Side-chain swaps in a minibinder against a bacterial RNase III domain-containing protein

The binder covers a mostly helical surface of its target, an RNase III domain-containing protein from bacteria, where aliphatic and aromatic side chains lie among polar and charged ones. All structures and outcomes described here come from computation, and none from experiment.

Target sequence: MADLPDALDTLRQNAWVGDAVLELYVRSWVLEHHGKMDAEMKTRFTCNQFLNCVGNPTKVEADIGVIYQRDGLEAAFAWIREHLEPLFVKQEARRAPRRH

Starting sequence of the 88-residue binder: SKSSKEQLIEQIREVIRGVKRKLNKASIGAGDPGDLVDVDADDDDAADDDADAAAVAKAGMGPKGLKLFFKRLLRDFKKALREVKAAN

The binder's first helix lies along target Trp16, Asp19, Leu24, Arg27 and Leu31, and its third helix reaches from target Gln13 and Val17 to Tyr68. Each design is made from, and compared with, the best one so far, called the working design. Swaps are always in the binder.

If valine is put in place of Gln7 and leucine in place of Gln11, binding is predicted to be poorer. Both sit in the first helix, where Gln7 rests against target Leu31, and Gln11 hydrogen-bonds to target Arg27 and touches target Met37. The variant cannot be placed reliably on the target. Leucine's inability to make that hydrogen bond is a plausible cause, although the two swaps are not separated.

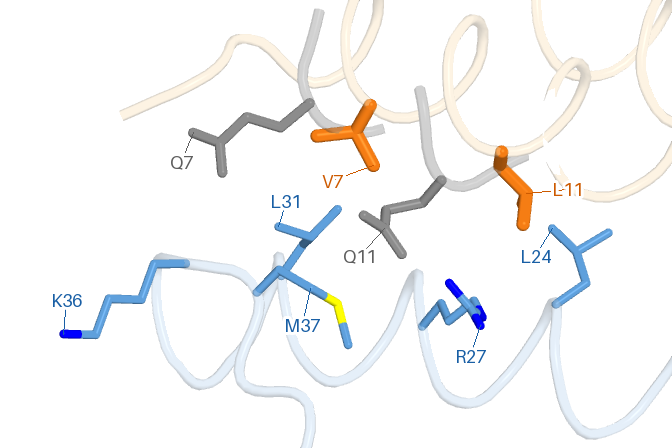
Valine in place of Gln7 and leucine in place of Gln11, overlaid on the earlier pose near target Arg27, Leu31 and Met37, with old side chains gray, new ones orange and target residues blue. Dashes in these pictures mark polar contacts in a single prediction; only those that persist from model to model count as bonds in the text.

Lysine in place of Leu73 is predicted to be an affinity-reducing change. This third-helix leucine lies against target Tyr68 and also makes a backbone hydrogen bond to it. The lysine design has no dependable bound structure, but a charge is probably costly to bury in such nonpolar surroundings.

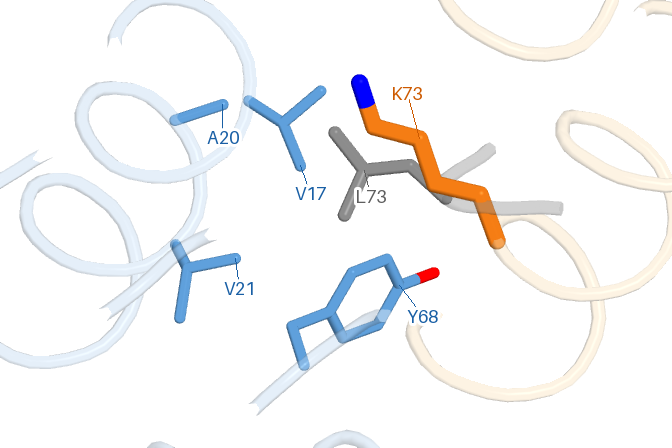
Lysine in place of binder Leu73, with target Val17, Ala20, Val21 and Tyr68.

When methionine is introduced in place of Gly29, modelled binding improves. The glycine, late in the first helix, has no lasting contact with the target, whereas methionine grazes target Trp16. Binder Lys25 now meets that tryptophan and binder Phe70 reaches target Val17, while binder Val19, Ala26 and Val56 lose packing. The gain may owe more to this resettling, or to a steadier helix without glycine, than to methionine's faint contact. The swap is carried forward.

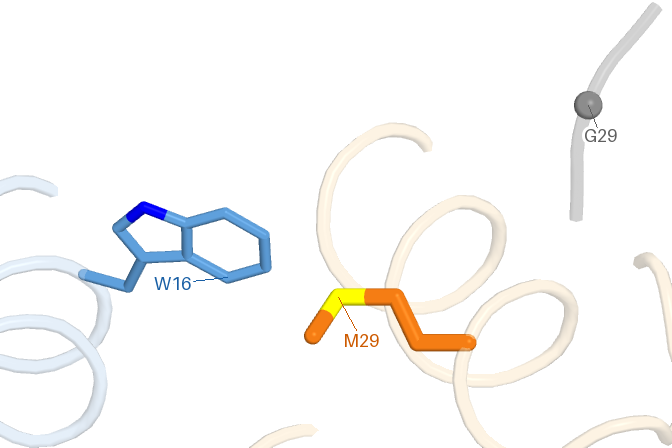
Methionine in place of Gly29 near target Trp16, with the previous binder overlaid on the new pose.

For glutamate in place of Phe70, predicted binding is much lower. The phenylalanine projects from the third helix onto target Trp16 and Val17. No trustworthy complex emerges with glutamate, which presumably gives up that hydrophobic packing and brings a charge that would be better off in water.

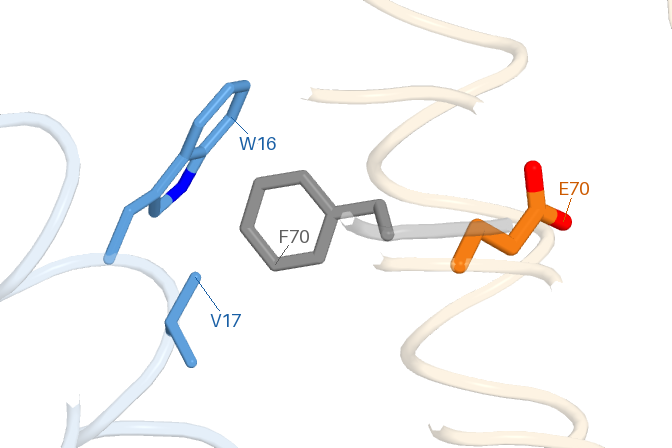
Glutamate in place of Phe70, beside target Trp16 and Val17.

Versus the working design, one with leucine in place of Ala26 and glutamine in place of Met61 is expected to bind worse. Ala26, in the first helix, only brushes target Trp16, and Met61 lies in a loop against target Thr10 and Gln13. The new arrangement is uncertain. Crowding near the tryptophan, a more polar loop residue, or both could be responsible.

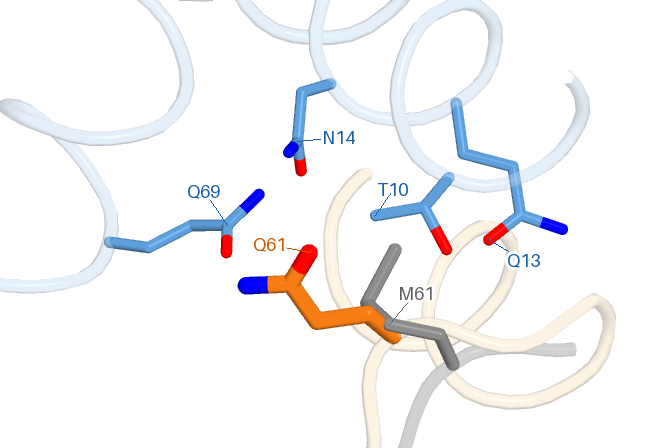
Glutamine in place of Met61, superimposed on the earlier pose with target Thr10, Gln13 and Asn14.

Arginine in place of Gln11 is set against the working design, and its computed binding is far inferior. Glutamine offers target Arg27 a neutral hydrogen-bond partner while touching target Met37. Arginine would bring one positive charge up to another, so repulsion is a reasonable inference, though there is no reliable structure to confirm it.

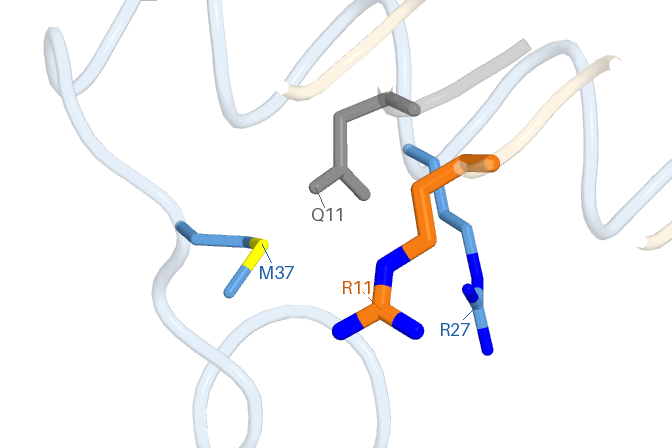
Arginine in place of Gln11, with target Arg27 and Met37.

If tyrosine is put in place of Ser4, binding is predicted to be better. At the start of the first helix, the small serine hardly reaches target Leu31. The tyrosine ring settles against it, probably extending the cover that binder Gln7 and Leu8 give this hydrophobic side chain. Tyr4 joins the working design.

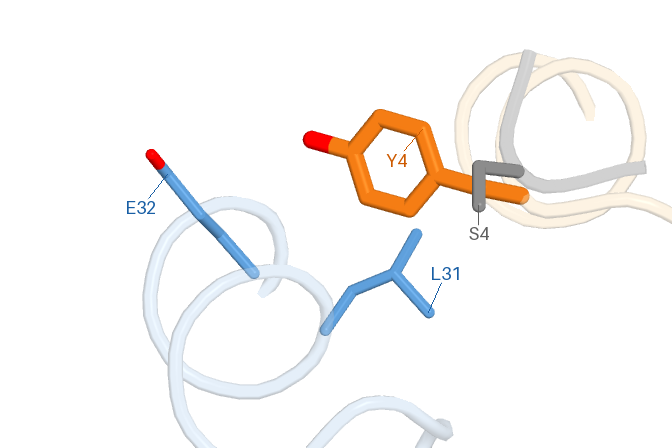
Tyrosine in place of Ser4, near target Leu31 and Glu32.

Tryptophan in place of Arg72 with tyrosine in place of Leu73 is predicted to reduce affinity greatly. Both original residues lean on target Tyr68, and Arg72 also hydrogen-bonds to the backbone of target Tyr68 and Gln69. The variant finds no well-defined position. Two bulky rings may overfill the site and disrupt those bonds, but their separate shares are unknown.

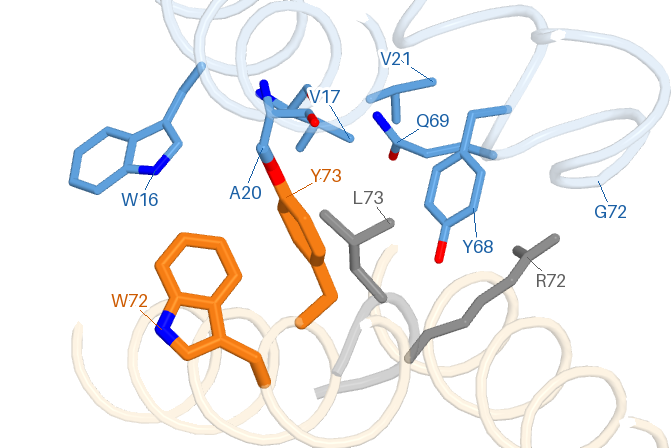
Tryptophan in place of Arg72 and tyrosine in place of binder Leu73, with target Val17, Val21, Tyr68 and Gln69.

When valine is introduced in place of Phe77, modelled binding is sharply weakened. This third-helix ring fills a hydrophobic patch formed by target Ala20, Leu24 and Leu73, of which valine only skims Leu24. The binder shifts, losing the contact of its Val15 with target Glu23 and backbone hydrogen bonds at target Gln13 and Tyr68. The ring thus seems to help seat the whole binder.

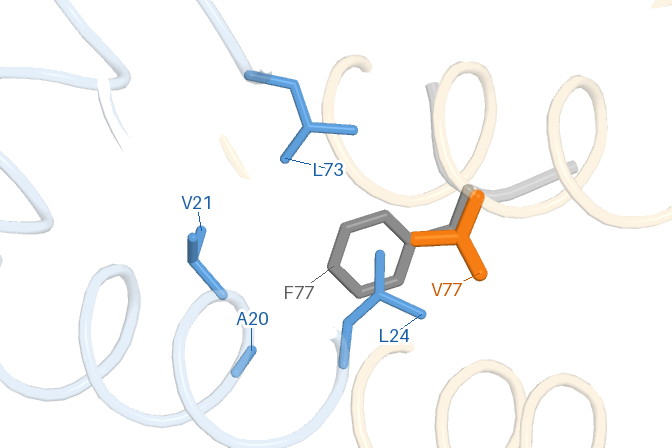
Valine in place of binder Phe77, facing target Ala20, Val21, Leu24 and Leu73.

For tryptophan in place of Phe77, predicted binding is much lower. Phenylalanine's fit against target Ala20, Leu24 and Leu73 gives way to a complex too uncertain to interpret. Since a smaller and a larger hydrophobic side chain both fare badly, the patch appears to select for shape as well as nonpolar character.

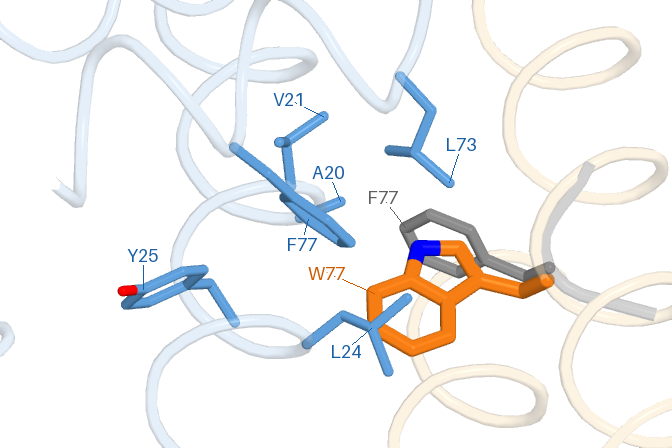
Tryptophan in place of binder Phe77, overlaid on the earlier pose among target Ala20, Leu24, Tyr25, Leu73 and Phe77.

Versus the working design, glutamine in place of Lys22 is expected to bind worse. From the first helix, lysine lies along target Trp16 and forms a salt bridge with target Asp19. The shorter, neutral glutamine keeps neither contact, which likely explains the decline. Binder Lys25 also leaves the tryptophan, and backbone hydrogen bonds at target Gln13 and Tyr68 are lost.

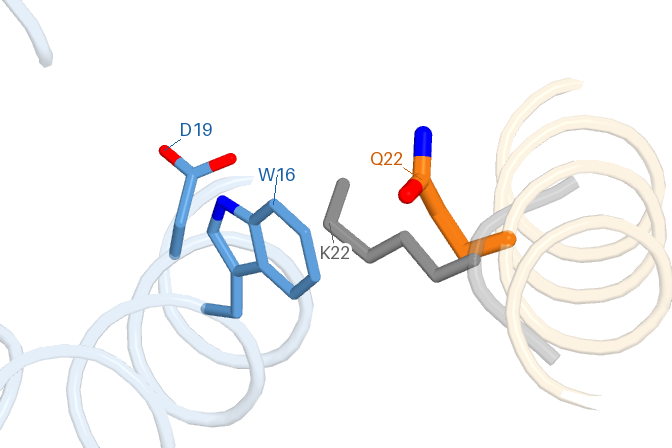
Glutamine in place of Lys22, with target Trp16 and Asp19.

Set against the working design, isoleucine in place of Leu73 gives inferior computed binding. Isoleucine still touches target Tyr68 and adds target Val17, but the backbone hydrogen bond from this position to the tyrosine disappears, as does one from binder Arg72. Branching close to the backbone may disturb the local fit, even though size and hydrophobicity are conserved.

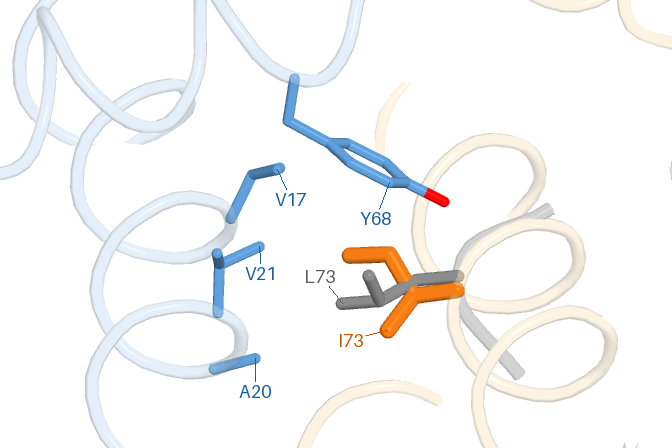
Isoleucine in place of binder Leu73, beside target Val17, Val21 and Tyr68.

If valine is put in place of Lys25 and methionine in place of Ala80, binding is predicted to be better. Valine keeps the contact that lysine makes with target Trp16. In the third helix, alanine falls short of the target, while methionine reaches target Leu24 and Phe77. This added packing may outweigh a lost backbone hydrogen bond between binder Met61 and target Gln13, though neither swap is tested alone. Both are carried forward.

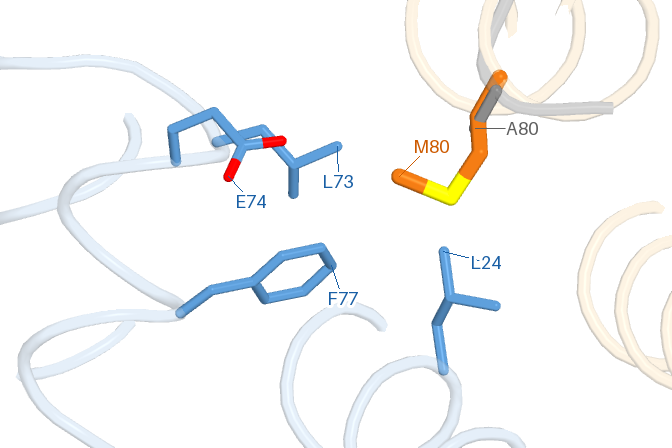
Methionine in place of Ala80, with target Leu24, Leu73 and Phe77.

Tryptophan in place of Phe70 is predicted to be a strongly affinity-reducing change. It retains the contacts with target Trp16 and Val17 and adds target Ala20, and binder Val15 and Leu73 pick up target Arg27 and Val21, respectively. However, Val15 leaves target Glu23, and binder Lys22 loses both target Trp16 and its salt bridge to target Asp19. The larger ring may push the first helix out of position, at a cost the new packing does not repay.

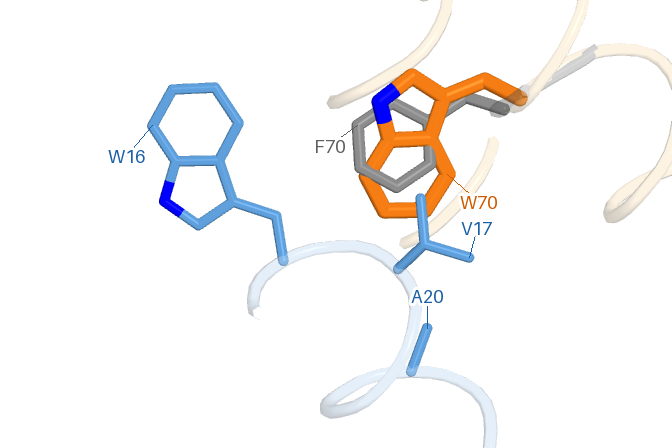
Tryptophan in place of Phe70, near target Trp16, Val17 and Ala20.

When asparagine is introduced in place of Glu14 and arginine in place of Phe77, modelled binding is greatly weakened. Glu14, in the first helix, forms a salt bridge with target Arg27, and the phenylalanine occupies the patch around target Leu24. No credible placement is obtained for the variant. Removing a paired charge and adding one to a hydrophobic site could both contribute.

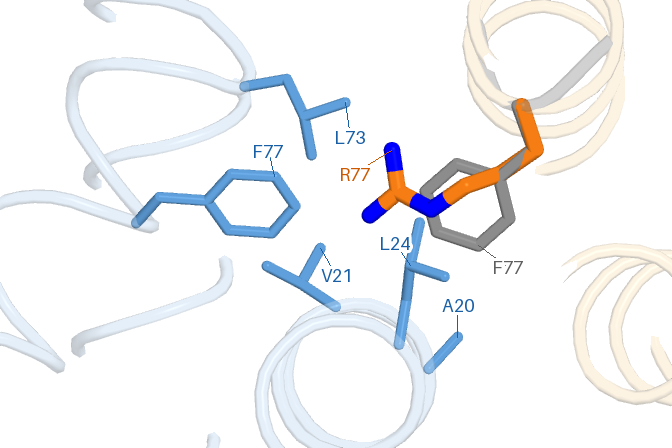
Arginine in place of binder Phe77, superimposed on the earlier pose with target Ala20, Leu24 and Leu73.

For alanine in place of Leu66 with valine in place of Phe77, predicted binding is much lower. Leu66, early in the third helix, spans target Gln13 and Trp16, but alanine reaches only the glutamine. Valine again scarcely meets target Leu24. Packing gained elsewhere, on target Arg27 and Val21, does not compensate. Because this valine is very damaging by itself in an earlier design, the cost of the alanine is unclear.

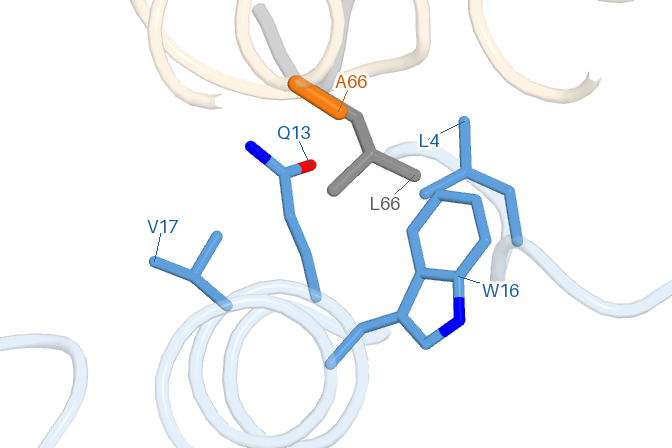
Alanine in place of Leu66, with target Gln13, Trp16 and Val17.

Versus the working design, aspartate in place of Gln11 is expected to bind far worse. A negative charge might seem suited to target Arg27, but aspartate is shorter than glutamine and less favorable in a helix. It may miss both the hydrogen bond to that arginine and the contact with target Met37, although its bound geometry is unresolved.

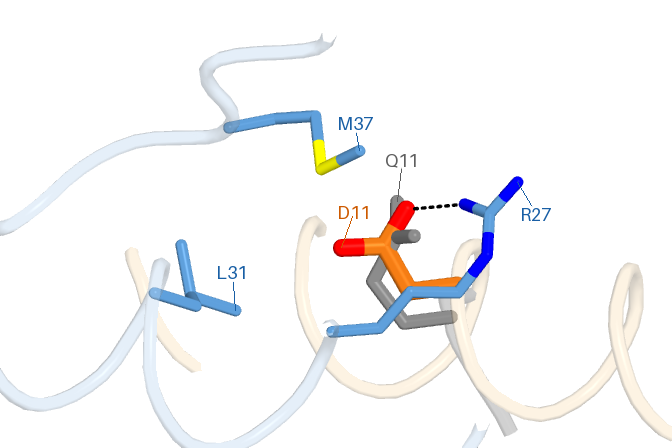
Aspartate in place of Gln11, near target Arg27, Leu31 and Met37.

A design with alanine in place of Val15 and threonine in place of Phe69 is set against the working design, and its computed binding is superior. In the first helix, alanine keeps target Leu24 and lets go of target Glu23. In the third, threonine keeps target Gln69 and adds target Val17. Binder Gln11 and Leu73 gain packing against target Arg27 and Val21, respectively, while binder Met61, Phe77 and Met80 lose some. Smaller side chains may let the helices settle more comfortably, but these mixed changes offer no clear explanation. Both swaps are kept.

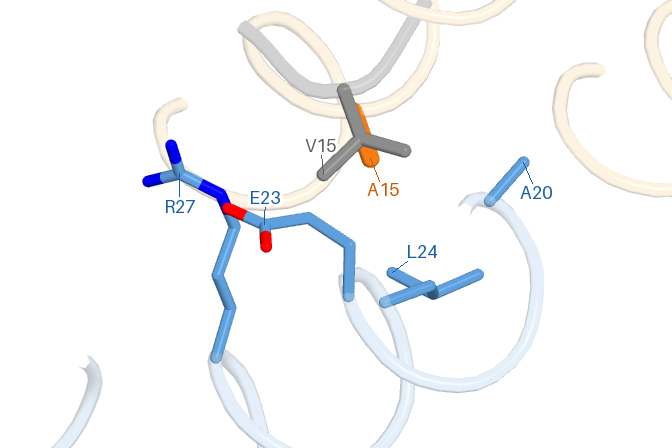
Alanine in place of Val15, with target Glu23, Leu24 and Arg27.

If aspartate is put in place of Ala51, binding is predicted to be comparable. Neither residue makes a persistent contact with the target from this loop position, so the added charge probably stays in solvent. The working design retains alanine.

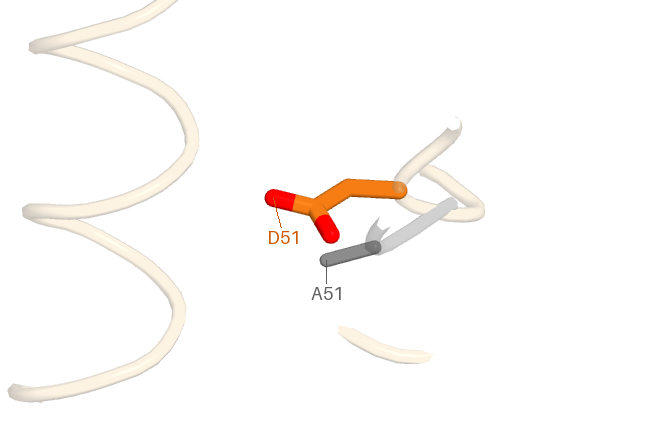
Aspartate in place of Ala51, with no target residue near enough to be shown.

The best design overall has tyrosine in place of Ser4, alanine in place of Val15, valine in place of Lys25, methionine in place of Gly29, threonine in place of Phe69 and methionine in place of Ala80. It is predicted to bind far better than the start. Its interface is modelled with confidence, and binder Met29 now lies against target Pro5 and Leu8.

Final sequence: SKSYKEQLIEQIREAIRGVKRKLNVASIMAGDPGDLVDVDADDDDAADDDADAAAVAKAGMGPKGLKLTFKRLLRDFKKMLREVKAAN

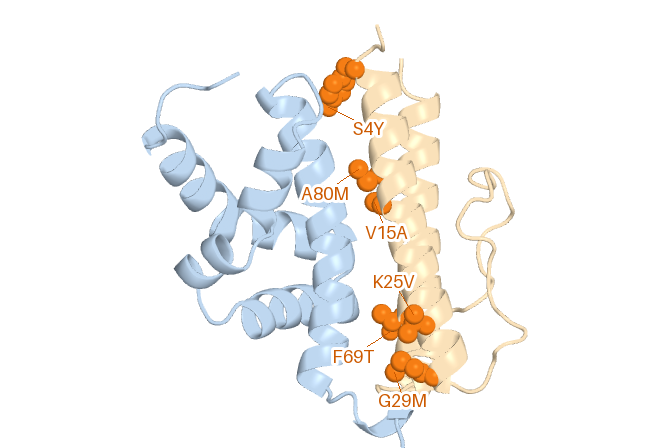
The whole final complex, with the target pale blue, the binder pale orange and side chains that differ from the start as orange spheres.

Against this target, the predictions favor a closely fitted hydrophobic core on the binder's third helix: Phe70 against target Trp16 and Val17, Leu73 against target Val21 and Tyr68, and Phe77 against target Leu24 and Leu73. Around it they favor polar side chains of the right reach, with Gln11 for target Arg27, Lys22 for target Asp19 and, less certainly, Arg72 for the backbone of target Tyr68 and Gln69. The ends of the interface have room for larger residues, such as binder Tyr4 and Met29. Met80 with Val25, and the small Ala15 with Thr69, are supported only as pairs. The predictions argue against charge or extra bulk in the core, against valine at binder position 77 or isoleucine at 73, against a charge of either sign at 11, and against removing the charge at 22.